The target is a DUF2249 domain-containing protein from Janibacter.

Target sequence: MTETNLQMAEDIPALDVRPIPRAIRHATVIGALSAIRPGRSLDLVAPHDPQPLLRQVEGLEPGVWSVEYLVEGPEAWTLRLTRAA

Starting minibinder: GSFSKRELIALASLYKLKDYASKNPKALKQVLEIIKDELPYLPEEARKEVEKIIKEIEEIKKKAEEQ

Structure prediction before any mutation:
């Protein structure tokens, strides 16, 4: 690991959807992702593996988002979504 | 003017969040902060429309908190 990589990671916003009502979770995440500039990331914290949300994001913007699982449960999932373009 | 696909997605998402603002004002804090931080990087027409909806949401949140 290098200290230069740590400087870039400090700018990643986090969005925790666990306290957000299910009715607006997808809109909340999609709204946040729409604000992320190219080459930047958002960290998503969810109570379950958010496969349906990830499918919706891919359908809206094919090939734009890459996904890295940082924490894979069981209590919480943390995913890093990075905007390619 | 016209908006890009991403700008239309952002606007649509904000309108859905506005519908829930009186019921769930606290739940919107994180997403609004993320969007507000990116406002200076939006084209002027998109920025104005996003600012307008955010202001409407904040007014709804303020009114709900006064009850």
């Amino acid at each position: 690991m290098t200290e230069t990589n740590l400087q870039m990671a400090e700018d990643i916003p986090a969005l925790d959807v666990r306290p957000i009502p299910r009715a607006i979770r997808h809109a909340t995440v999609i709204g946040a992702l729409s604000a992320i500039r190219p080459g930047r990331s958002l960290d998503l914290v969810a109570p379950h593996d958010p496969q349906p949300l990830l499918r919706q994001v891919e359908g809206l913007e094919p090939g734009v988002w890459s996904v890295e699982y940082l924490v894979e449960g069981p209590e919480a999932w943390t995913l890093r979504l990075t905007r390619a373009a | 003017g016209s908006f890009s696909k991403r700008e239309l997605i952002a606007l649509a998402s904000l309108y859905k969040l506005k519908d829930y603002a009186s019921k769930n004002p606290k739940a919107l804090k994180q997403v609004l902060e993320i969007i507000k931080d990116e406002l200076p990087y939006l084209p002027e027409e998109a920025r104005k429309e996003v600012e307008k909806i955010i202001k409407e949401i904040e007014e709804i949140k303020k009114k709900a908190e006064e009850q």

Every structure and every effect on binding described here comes from computation, not experiment.

The first mutant carries I34->A in the binder's second helix, where isoleucine rests against the target's P13 and A32. Predicted binding after this edit is greatly reduced. No reliable bound arrangement emerges, perhaps because alanine is too short to cover this nonpolar patch. The starting sequence remains the working design.

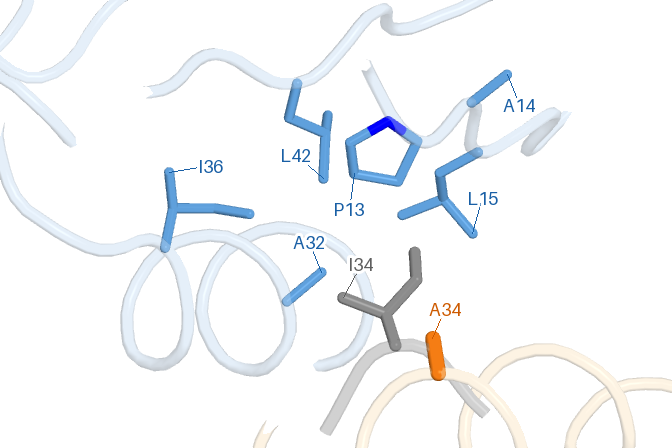
I34->A laid onto the earlier pose, with the old side chain gray, the new one orange and target residues, including P13, L15 and A32, blue. Only one of the repeated predictions is pictured each time, with dashes for its possible hydrogen bonds; only those that persist from model to model count as bonds in the text.

V31->P replaces a second-helix valine that touches the target's T28 and A32. Given this edit, modelled binding drops. Proline keeps T28 and trades A32 for L15, while binder A27 and Q30 gain contacts with target I20 and A14, respectively. Lacking a backbone NH, proline may distort the helix enough to outweigh these gains.

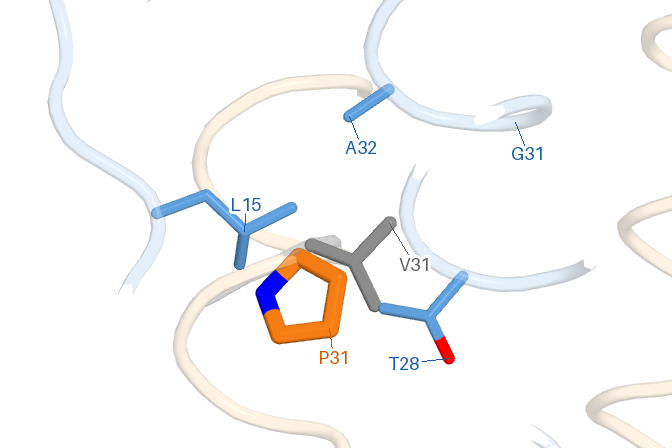
V31->P beside target L15, T28, G31 and A32.

L28->F enlarges a second-helix residue that only grazes target I24. This mutant is expected to bind far less avidly than the working design. Phenylalanine finds no lasting partner. Binder I9 and S13 gain contacts, but N24, V31 and I35 lose theirs with target P21, A32 and G31, suggesting that the ring shifts how the helices sit.

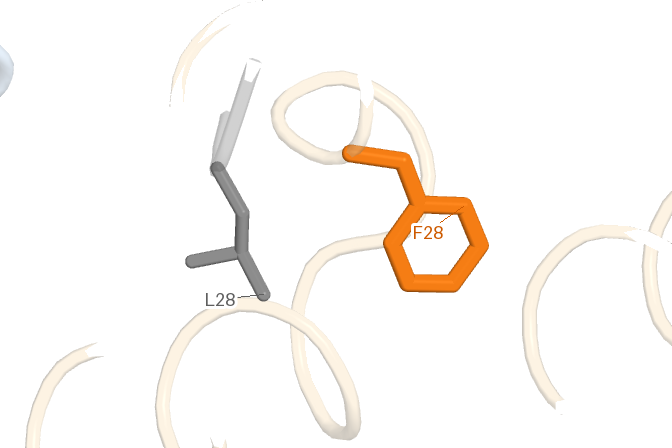
L28->F with the old binder laid onto the new pose and no target residue near enough to draw.

Q30->E alters a second-helix glutamine that lies against target L15 and hydrogen-bonds to the backbone of D16. Interaction is predicted to be strongly disfavoured, and the mutant cannot be placed with confidence. Glutamate has a similar shape but cannot donate a side-chain hydrogen bond, and the acidic D16 may repel it.

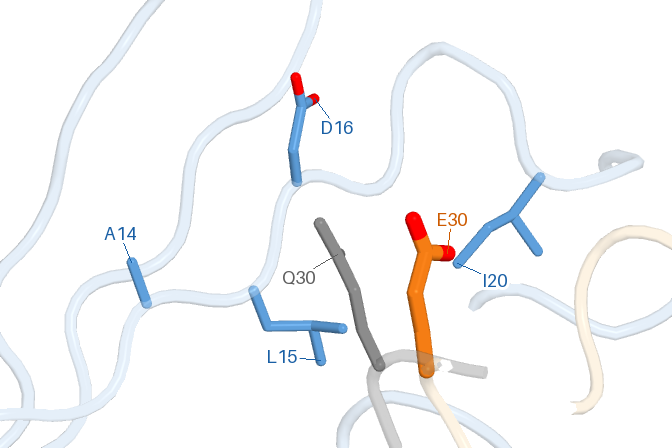
Q30->E laid onto the earlier pose, near target A14, L15, D16 and I20.

I34->F puts an aromatic ring where the binder's isoleucine meets target P13 and A32. Relative to the working design, it greatly weakens the computed association. No dependable complex results. Taken with the alanine mutant, this suggests that the site selects for size and shape as well as hydrophobicity.

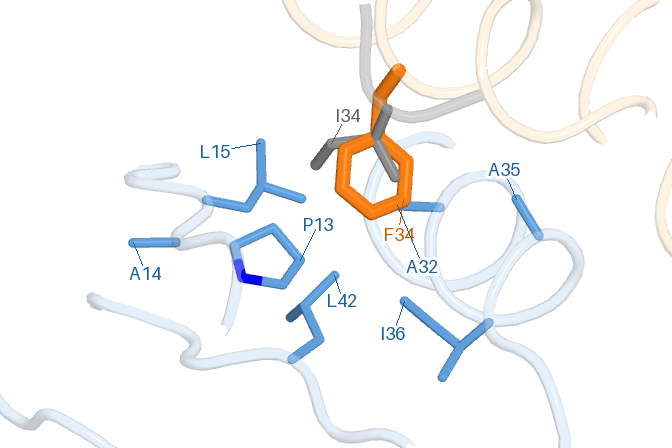
I34->F among target P13, L15, A32, A35 and I36.

R6->Q changes a first-helix arginine that hydrogen-bonds to the backbone of target L33 and forms a salt bridge with E61, while pressing against the positively charged R83. Predicted binding is greatly improved. Glutamine hydrogen-bonds to the backbone of target S34 and I36 and touches S34 and R83. Elsewhere, binder I9 gains target S34, N24 moves from target P21 to I24, and V31 replaces I35 against target G31. Relief of charge repulsion and the new hydrogen bonds probably outweigh the lost salt bridge. This mutant becomes the working design.

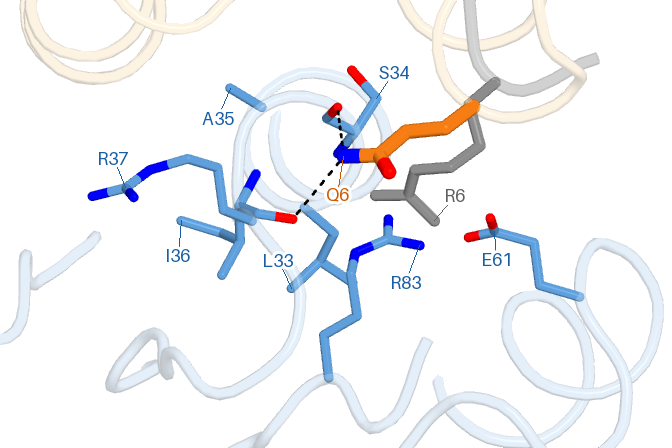
R6->Q with target L33, S34, I36, E61 and R83.

L8->Q replaces a first-helix leucine that has no persistent contact with the target. Modelled binding rises, and the edit is carried forward. Glutamine has no steady partner either, although binder I35 regains target G31. The effect may be indirect, as the contacts at position 8 do not explain it.

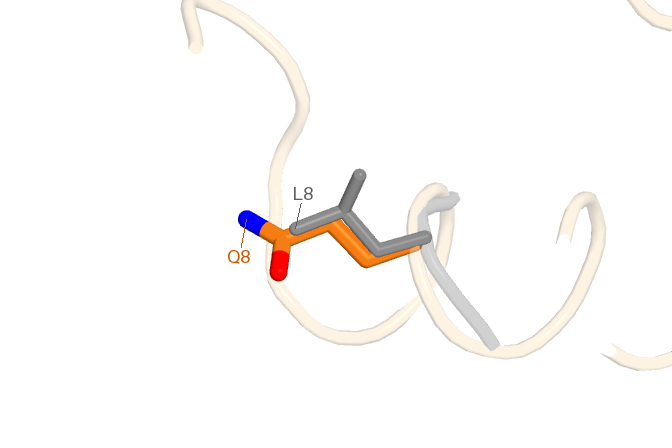
L8->Q, with no target residue close enough to show.

Q6->R restores the binder's arginine in place of the glutamine bonded to the backbone of target S34 and I36. The mutant is expected to bind far less avidly than the working design. The bonds to target L33 and E61 return, but so does the closeness to R83, and glutamine's hydrogen bonds disappear. Again the salt bridge seems not to repay its cost.

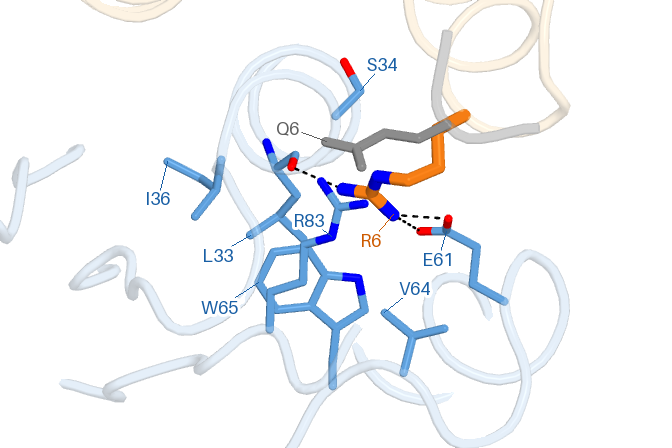
Q6->R with target L33, S34, I36, E61 and R83.

A10->L extends a first-helix alanine that just brushes target S34. Interaction is predicted to be essentially unaffected, and alanine stays. Leucine makes fuller contact with S34, but covering a small polar residue presumably brings little hydrophobic benefit.

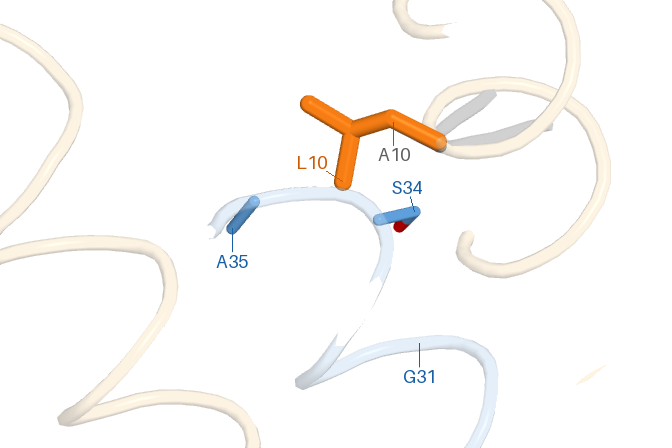
A10->L beside target G31, S34 and A35.

I9->R introduces a charge where the first helix leans on target S34 and E61. Relative to the working design, the computed association is much weaker, with no trustworthy placement. Although E61 offers an opposite charge, the long, flexible arginine may be unable to reproduce isoleucine's compact fit.

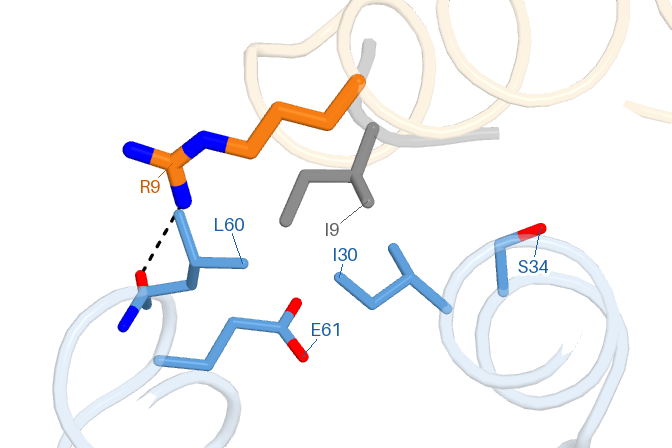
I9->R near target I30, S34, L60 and E61.

E38->S shortens a second-helix glutamate that touches target A35 and forms a salt bridge with R37. Predicted binding after the edit is reduced. Serine still reaches A35, but the salt bridge goes, as does binder I35's contact with A35. The missing charge pair is the likeliest cause.

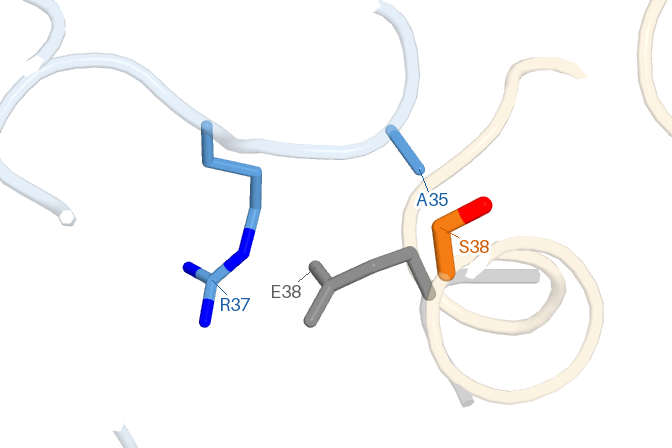
E38->S beside target A35 and R37.

Y20->F removes the hydroxyl from a first-helix tyrosine lying against target I24 and A27. Given this edit, modelled binding drops sharply. The ring keeps I24 but exchanges A27 for P21, while binder L17 gains target I24 and binder V31 loses target G31. The hydroxyl may help position the ring, though these shifts do not readily explain so large a loss.

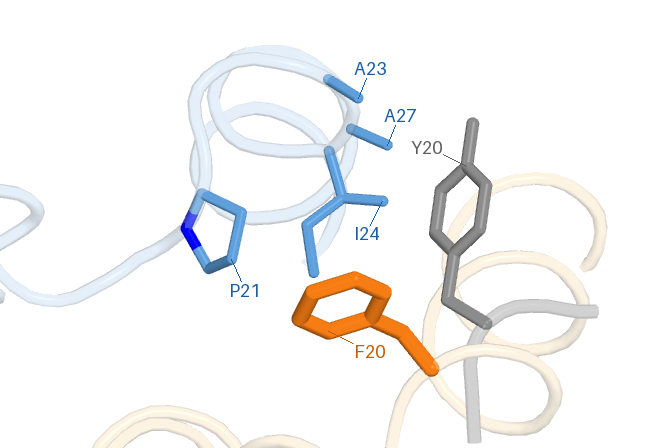
Y20->F with target P21, A23, I24 and A27.

Q30->R replaces the binder glutamine that touches target L15 and bonds to the D16 backbone. This mutant is expected to bind about as avidly as the working design, which keeps glutamine. Arginine holds on to L15 and hydrogen-bonds to the backbone of target A14, apparently an even exchange.

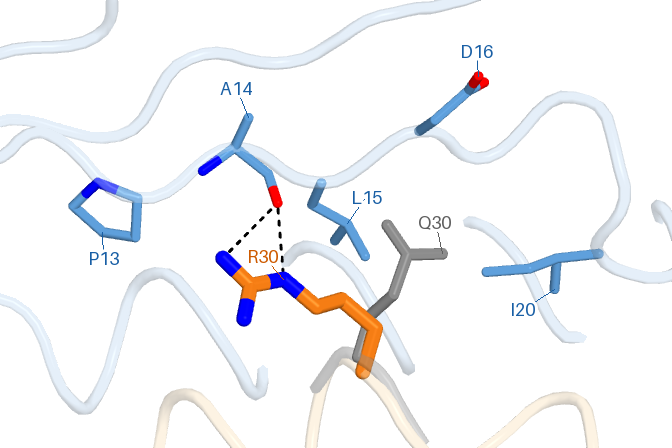
Q30->R near target P13, A14, L15 and D16.

Q30->K puts lysine in place of that same glutamine, against target L15 and D16. Interaction is predicted to be disfavoured. Lysine retains the L15 contact but makes no backbone hydrogen bond. Since arginine is also positive, the bond appears to matter more here than positive charge.

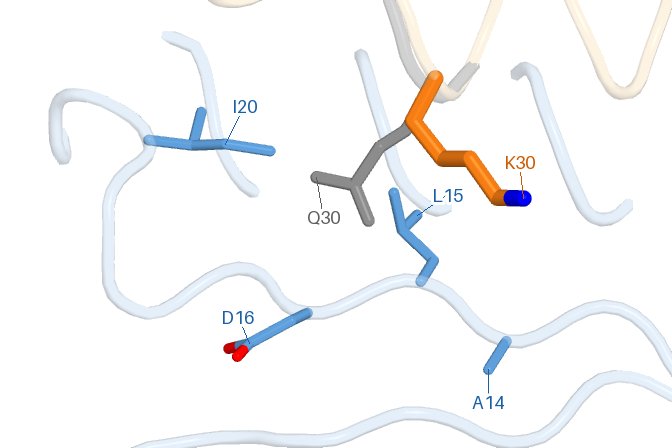
Q30->K near target A14, L15, D16 and I20.

I34->R substitutes a charged side chain for the binder isoleucine on target P13 and A32. The edit greatly weakens the computed association, leaving no well-defined complex. Arginine is probably too long and too polar for a site that also disfavours alanine and phenylalanine.

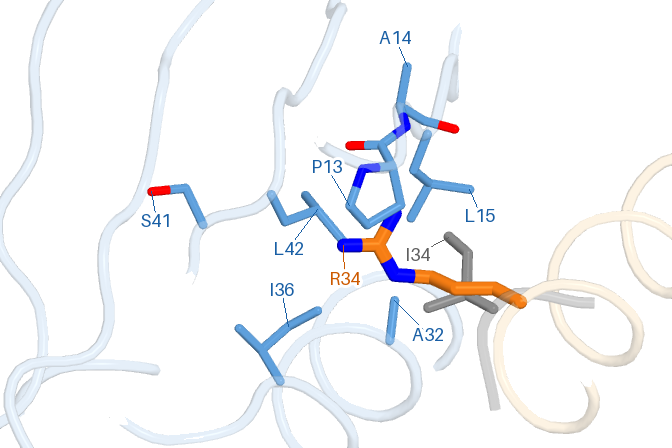
I34->R laid onto the earlier pose, among target P13, L15, A32 and L42.

Y41->A removes a second-helix ring that rests on target R37. Predicted binding is greatly reduced, and the binder's placement becomes uncertain. An aromatic ring offers arginine a broad surface to lie against, which a methyl group presumably cannot replace.

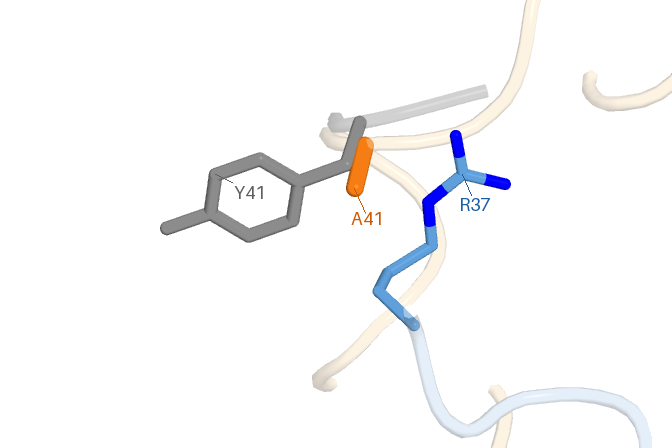
Y41->A beside target R37.

I9->W enlarges the binder isoleucine that meets target S34 and E61. Modelled binding drops steeply, and no convincing bound arrangement is found. Tryptophan and arginine differ chemically but are both larger than isoleucine, so limited room could explain both results.

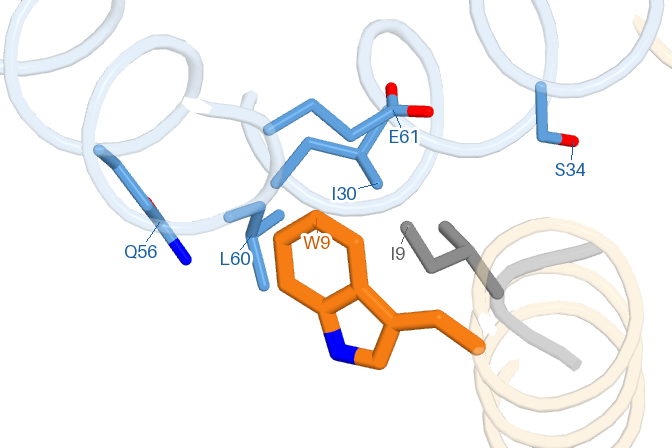
I9->W laid onto the earlier pose, near target I30, S34, L60 and E61.

The best design overall carries R6->Q/L8->Q. Its interface is modelled with confidence, and it is predicted to bind far better than the starting binder.

Final sequence: GSFSKQEQIALASLYKLKDYASKNPKALKQVLEIIKDELPYLPEEARKEVEKIIKEIEEIKKKAEEQ

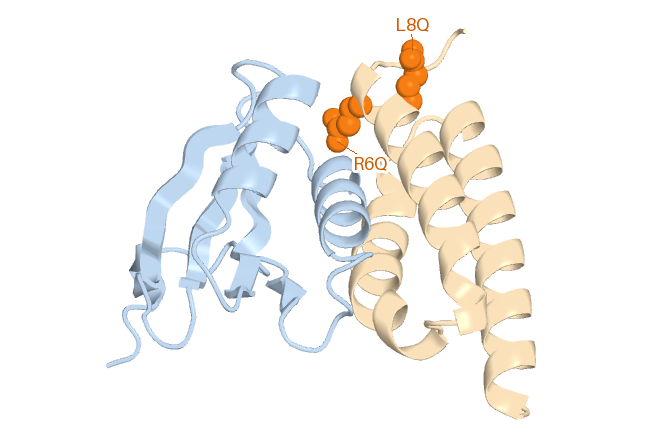
The final complex, with the target pale blue, the binder pale orange and the side chains changed by R6->Q/L8->Q as orange spheres.

On the binder's first helix, the predictions favour a neutral hydrogen-bonding residue at position 6, where glutamine reaches the backbone of target S34 and I36 without setting a positive charge beside R83. They also favour compact isoleucine at 9, tyrosine over phenylalanine at 20 and, away from the target, glutamine over leucine at 8. Leucine at 10 adds nothing evident. Binder K5, K16, L17, N24 and I35 also contact the target, but their preferences are untested.

On the second helix, they favour a hydrogen-bond donor at 30 that reaches the target's backbone, either glutamine or arginine, with valine at 31 and a medium-sized, branched hydrophobic residue, isoleucine, at 34. Glutamate at 38 and tyrosine at 41 engage target R37 through charge and packing. The predictions argue against bulky residues at 9, phenylalanine at 28, glutamate or lysine at 30, proline at 31, a much smaller, larger or charged residue at 34, and trimming either partner of target R37.